The target was the Fic protein (filamentation induced by cAMP) from Hyphomicrobiales, or possibly one domain of it. Its binding site was a largely nonpolar helical surface, edged by charged side chains and loops. The binder was a 65-residue, three-helix miniprotein.

Target sequence: MPELIEELCDYVNDNWEAKTALHLAAYIMWRLNWIHPFSDGNGRTSRILSYVVLCIRIGYVLPGSKTIPDQIVDNRKPYFDALEAADDAWKTGIIDLNRMEKLLESLLAVQLTDILDQAAGTHHLEP

Starting binder sequence: MSYEEARAYFLGVQALVYPIFASLVDGGQVDVVREVLSRLRRRADESDFKEELYEFIRRIEERLQ

Predicted complex (target, then binder):
Amino acid sequence: MPELIEELCDYVNDNWEAKTALHLAAYIMWRLNWIHPFSDGNGRTSRILSYVVLCIRIGYVLPGSKTIPDQIVDNRKPYFDALEAADDAWKTGIIDLNRMEKLLESLLAVQLTDILDQAAGTHHLEP
Amino acid sequence: MSYEEARAYFLGVQALVYPIFASLVDGGQVDVVREVLSRLRRRADESDFKEELYEFIRRIEERLQ
Repeated sequence: MPELIEELCDYVNDNWEAKTALHLAAYIMWRLNWIHPFSDGNGRTSRILSYVVLCIRIGYVLPGSKTIPDQIVDNRKPYFDALEAADDAWKTGIIDLNRMEKLLESLLAVQLTDILDQAAGTHHLEP
Repeated sequence: MSYEEARAYFLGVQALVYPIFASLVDGGQVDVVREVLSRLRRRADESDFKEELYEFIRRIEERLQ
């Protein structure tokens, strides 16, 4: 498995500037799960590492308590569907992360909207 | 919390997140920014800080152009 982990790192490094933050996050999310290098914790590690790289590539620690990893844990079916779509494309040697990228895009929008909604004082300003 | 304190807090949160939206736009992630603005617009009229929220939306939209 060391060779596959090296390939993951090479992909991220080689595409750091050419690919979007969401593409790199989606790649890590899918590829680490696919490689499955650990006896346990592959899903959690993939979600955390993907989120960390997303923040690094954007240039900021993303605020908000309704984070992308927590949203995935709360509703796993779209996440498993996105992993399956990427796995299916990979059966023919194709990296196709469109489903995962769209999922992460939606979850990021939710995270950022929630911060502003809570701060806007609807019913969220009371202690 | 007083109205003035709550308003200052909201403007502070806007200042904290504005650079994140700017980074997303500059990095080619405009679709997520547009989705957030759409979500904010749908709830803006019911916000205690409607005027400030519309001004924030306007500033982000200027960057999209």

Every structure and binding effect described here was computed, and none was measured. In each round, substitutions were made in the template, the best design so far, and the variant was compared with it.

## Round 1: V36L

Val36, in the binder's second helix, rested on the target's Ala109. With V36L, predicted affinity fell sharply. Leucine reached the target's Leu112 as well, and binder Asp31 gained a salt bridge to target Lys102, but the binder's Phe21 and Phe56 both lost touch with target Leu116. The longer side chain may have disturbed the neighbouring packing.

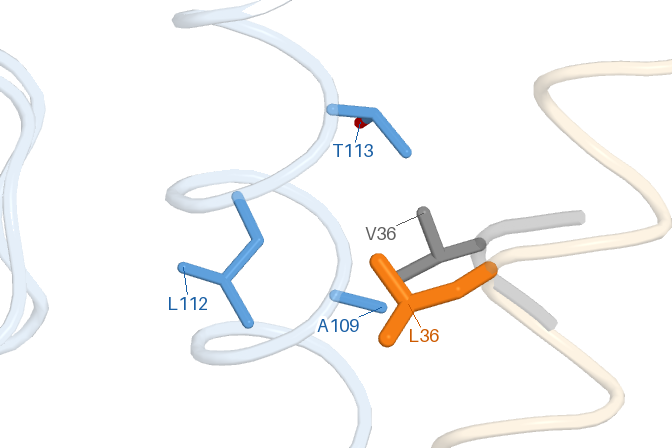
V36L beside target Ala109, Leu112 and Thr113, with the old side chain gray, the new one orange and target residues blue. Each close-up shows one of several predicted models, with close polar atoms joined by dashes; the discussion ignores those that don't recur across predictions.

## Round 2: E46Q and D48N

Both substitutions replaced a binder acid with its amide. Glu46, in the second helix, had no steady target contact, while Asp48, in the following loop, lay against the target's Gly121. The variant was predicted to bind better and became the template.

Gln46 remained out of contact, but Asn48 hydrogen-bonded to the target backbone at Ala120 and His123 and packed on Leu125. An amide can donate hydrogen bonds to backbone carbonyls, which a carboxylate cannot. That plausibly helped, although neither substitution was tested alone.

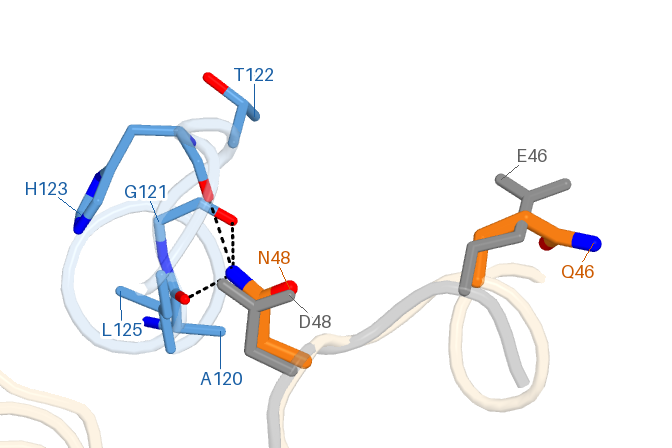
D48N and E46Q, with target Ala120, Gly121, Thr122, His123 and Leu125.

## Round 3: S23P and R43Y

Ser23, in the binder's first helix, hydrogen-bonded to the backbone of target Ile58 and touched Tyr60. Arg43, in the second, formed a salt bridge with target Asp117. The variant was a far poorer predicted binder, and its placement on the target was unreliable. Proline lacks a hydroxyl and strains helices, while tyrosine lacks a positive charge, so either could have been responsible.

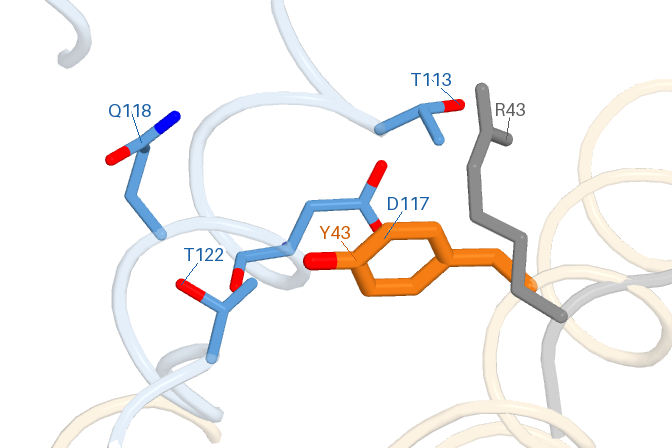
R43Y laid onto the template's pose, near target Thr113, Asp117, Gln118 and Thr122.

## Round 4: V13F and R43W

Large aromatics replaced the binder's Val13, which met target Ala119 from the first helix, and Arg43, the partner of target Asp117. Predicted affinity dropped steeply, and no trustworthy arrangement of the complex emerged. Losing the salt bridge was a possible cause shared with round 3, but crowding by either ring could also have mattered.

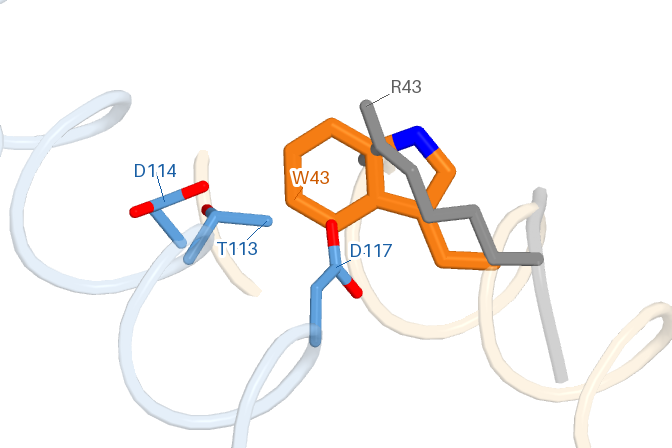
R43W superimposed on the template's pose, near target Thr113, Asp114 and Asp117.

## Round 5: V32A and N48H

Val32, in the binder's second helix, packed against target Glu105, Leu108 and Ala109, while binder Asn48 engaged the backbone at Ala120 and His123, along with Leu125. This pair was predicted to bind worse. Ala32 only grazed the valine's partners, and His48 merely brushed target Ala120. Both nonpolar packing and hydrogen bonding diminished, and each may have contributed.

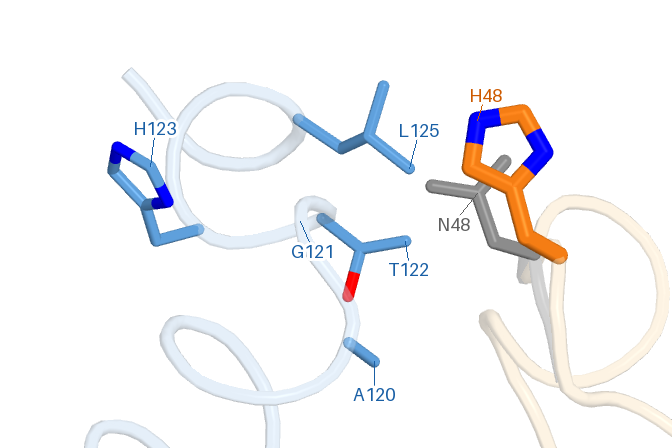
N48H among target Ala120, Gly121, Thr122, His123 and Leu125.

## Round 6: A6E

Ala6, early in the binder's first helix, touched the target's Leu125. Predicted affinity fell with A6E. Glutamate found no steady partner, binder Asn48 lost its contacts with target Leu125 and the Ala120 backbone, and binder Val36 lost target Leu112. A charge beside the leucine probably unsettled that target loop.

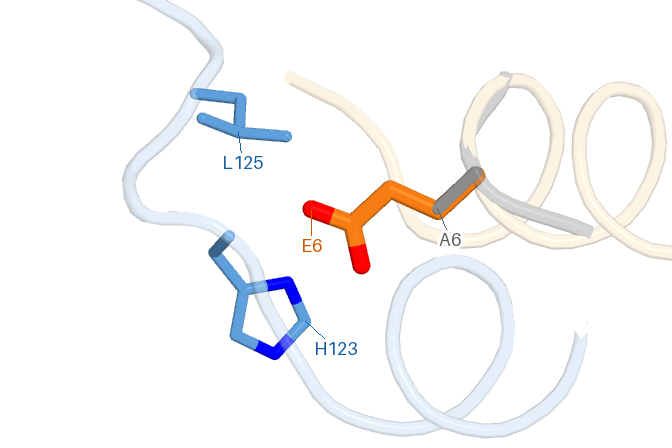
A6E near target His123 and Leu125.

## Round 7: V13T

The binder's Val13, lying against target Ala119, became threonine, which is similar in shape but bears a hydroxyl. Predicted binding was essentially unchanged, and the template was retained. Thr13 kept the contact, suggesting that a small branched side chain sufficed even when partly polar.

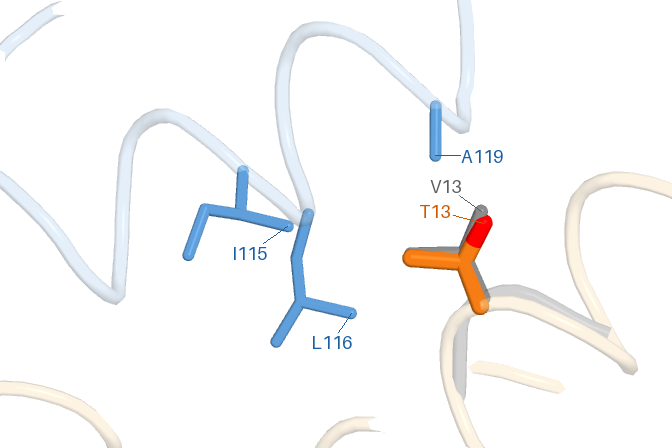
V13T with target Ile115, Leu116 and Ala119.

## Round 8: Y9F and L24F

In the binder's first helix, Tyr9 rested on target Ala119 and Leu24 on target Ile58. With phenylalanine at both, the design was predicted to bind much worse. Phe9 kept its contact, and Phe24 touched target Leu108 as well as Ile58. These contacts did not explain the decline, though the ring at position 24 may have been too bulky.

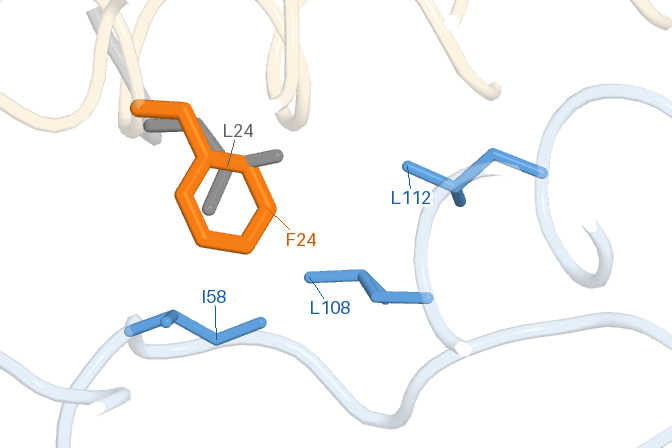
L24F beside target Ile58, Leu108 and Leu112.

## Round 9: Q29R

Gln29, in the loop between the binder's first two helices, hydrogen-bonded to target Thr20 and the backbone of Ala21 and Leu22. Q29R gave a far poorer predicted binder. Arginine still packed on Thr20 and Leu22 and formed a salt bridge with target Glu105, but the glutamine's hydrogen bonds disappeared. Apparently neither the ion pair nor new contacts near the target's C-terminus made up for them.

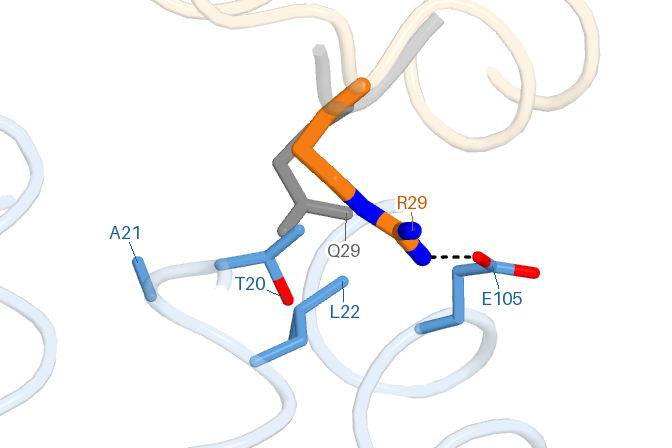
Q29R with target Thr20, Ala21, Leu22 and Glu105.

## Round 10: V36L

V36L recurred in the template carrying Gln46 and Asn48, where binder Val36 touched both Ala109 and Leu112 of the target. Predicted affinity again fell sharply. Leucine kept the same partners, but binder Val32 lost target Ala109, while new contacts appeared elsewhere. In both backgrounds nearby packing suffered, which suggested that there was little room beyond valine.

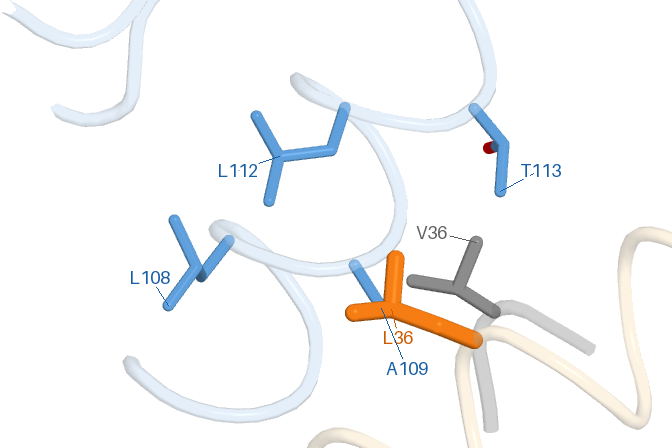
V36L with target Leu108, Ala109, Leu112 and Thr113.

## Round 11: Q14M and Q29H

Gln14, in the binder's first helix, only skimmed target Leu116, whereas binder Gln29 hydrogen-bonded to the target's Thr20 to Leu22 segment. The variant was predicted to bind about as well as the template and was not adopted. Met14 stayed marginal. His29 packed along the segment and kept a hydrogen bond to the Ala21 backbone, perhaps preserving enough of what arginine had lost.

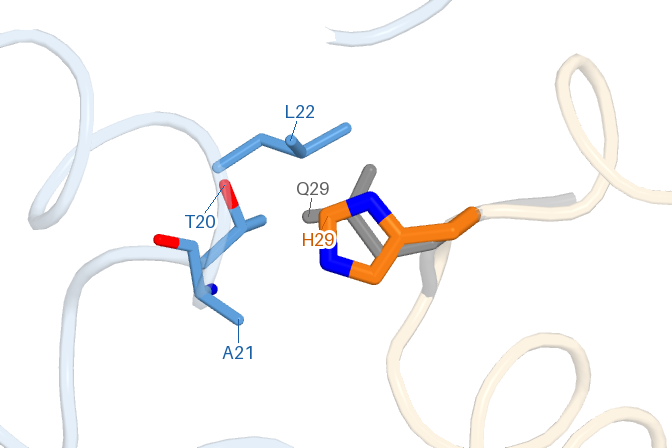
Q29H beside target Thr20, Ala21 and Leu22.

## Round 12: F10E and D31T

Phe10, in the binder's first helix, covered target Leu116, Ala119 and Ala120. Asp31, in the second, sat near the like-charged target Glu105. Together the substitutions made a poorer predicted binder.

Glu10 hydrogen-bonded to the Ala120 backbone but no longer reached Leu116, and Thr31 packed on Glu105. The binder's Val36 and Arg43 also lost some packing. Replacing a ring with a charge on a nonpolar patch was the likelier cause, though it was not isolated.

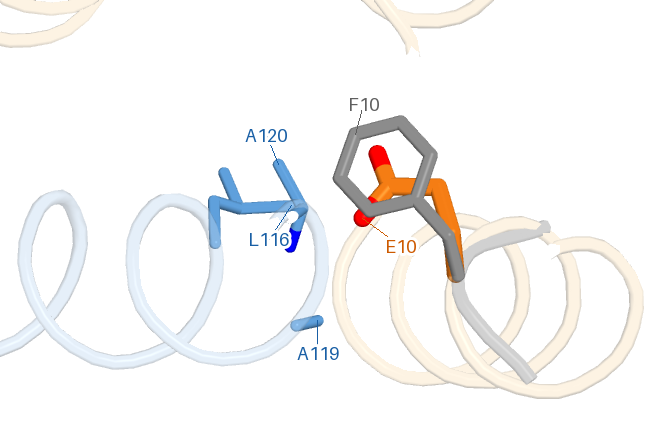
F10E near target Leu116, Ala119 and Ala120.

## Round 13: L24F and D31N

The binder's Leu24, on target Ile58, became phenylalanine, and its Asp31, near target Glu105, became asparagine. The result was predicted to bind worse. Phe24 again extended to target Leu108, while Asn31 scarcely met Glu105. Both variants containing Phe24 had declined, pointing to a poor fit for the ring, although each carried another substitution.

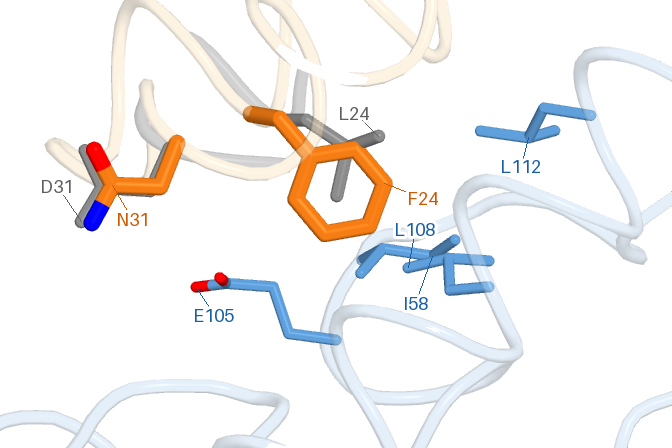
L24F and D31N, with target Ile58, Glu105, Leu108 and Leu112.

## Round 14: Q29D

Q29D placed a shorter, acidic side chain where binder Gln29 had hydrogen-bonded to target Thr20, Ala21 and Leu22. Predicted affinity rose, and this variant became the template.

Asp29 kept those interactions. Elsewhere, binder Ile20 reached target Leu62, binder Ser23 shifted its packing from target Tyr60 to Ile58, and binder Asp31 formed a salt bridge with target Lys102. A compact carboxylate is well suited to accepting hydrogen bonds from backbone amides and a threonine hydroxyl, and it may have seated the loop more snugly.

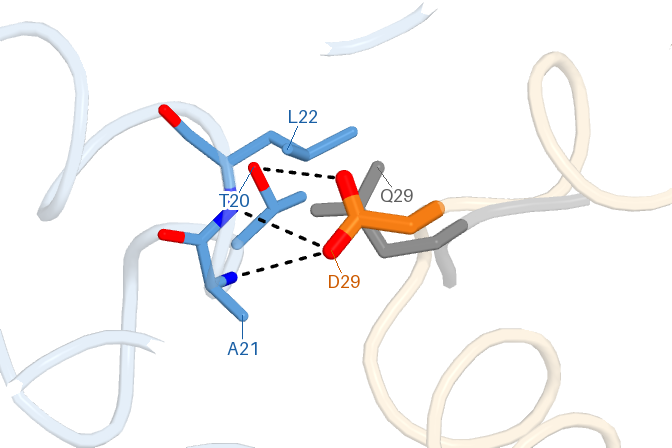
Q29D with target Thr20, Ala21 and Leu22.

## Round 15: D31G and E35Q

In the binder's second helix, Asp31 now paired with target Lys102 while remaining close to Glu105, and Glu35 lay on target Ala109. Predicted affinity stayed about level, so the template stood. Gly31 gave up the salt bridge and binder Phe49 lost target Leu125, but Gln35 kept Ala109 and hydrogen-bonded to Glu105. That bond and reduced charge repulsion may have offset the losses.

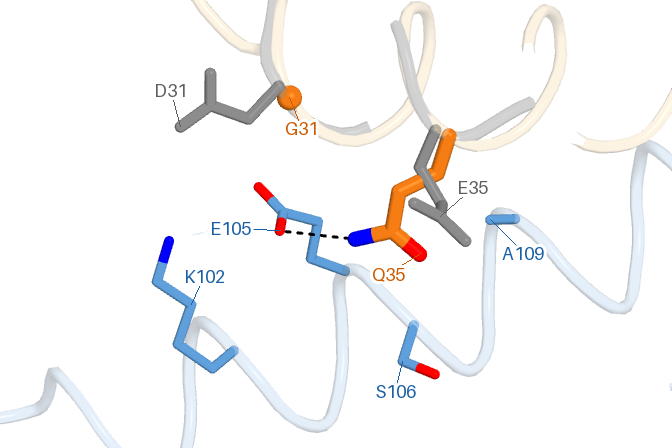
E35Q and D31G, near target Lys102, Glu105, Ser106 and Ala109.

## Round 16: Y9H

Histidine replaced the binder's Tyr9, which packed against target Ala119. The variant was neither a better nor a poorer predicted binder and was not carried forward. His9 made the same contact, so a smaller ring seemed adequate.

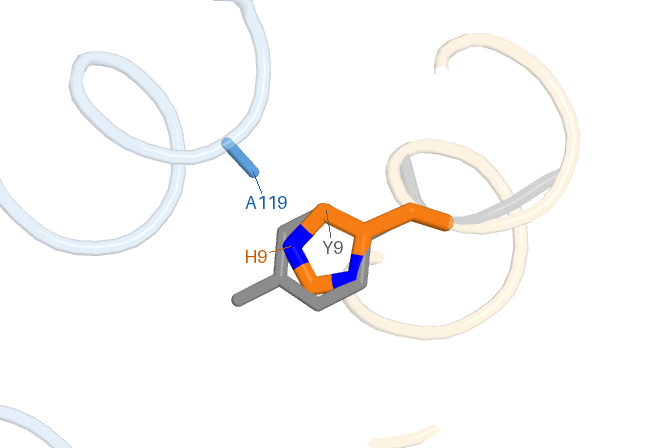
Y9H beside target Ala119.

## The final design and its interface

The best design came from round 14 and carried Q29D, E46Q and D48N. It was predicted to bind far better than the starting design, with a confidently modelled interface.

Final binder sequence: MSYEEARAYFLGVQALVYPIFASLVDGGDVDVVREVLSRLRRRADQSNFKEELYEFIRRIEERLQ

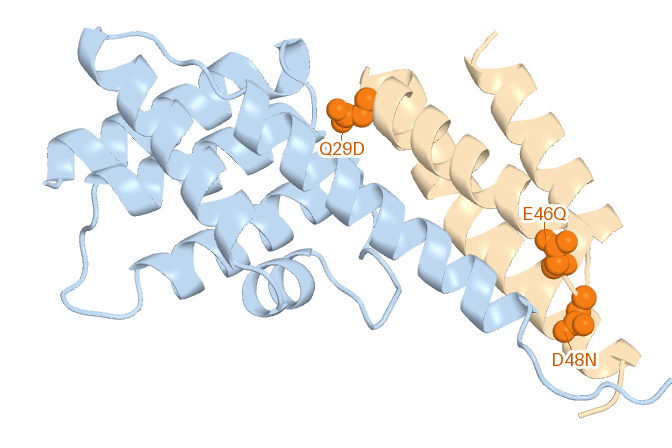
The whole final complex, with the target pale blue, the binder pale orange and side chains that differ from the start as orange spheres.

The predictions favored a close nonpolar fit along the target helix running through Leu108 to Ala120, supplied by binder Phe10, Val17, Phe21, Val32, Val36, Leu40 and Phe56. Binder Ile20 and Leu24 covered the adjoining patch from target Ile58 to Pro63. Several of these positions were never varied, so their roles rested on modelled contacts alone.

Around this core, the predictions favored short hydrogen-bonding side chains facing the target backbone: aspartate at binder position 29 and, with less certainty, asparagine at 48. They also supported keeping binder Ser23 by target Ile58 and binder Arg43 opposite target Asp117. The binder tolerated histidine at 9 and threonine at 13.

The clearest substitutions to avoid in the binder were leucine at 36, arginine at 29 and glutamate at 6. Paired substitutions also argued against phenylalanine at 24, alanine at 32 and glutamate at 10. Added bulk or a new salt bridge was no guarantee of better predicted binding when existing packing or hydrogen bonds were lost.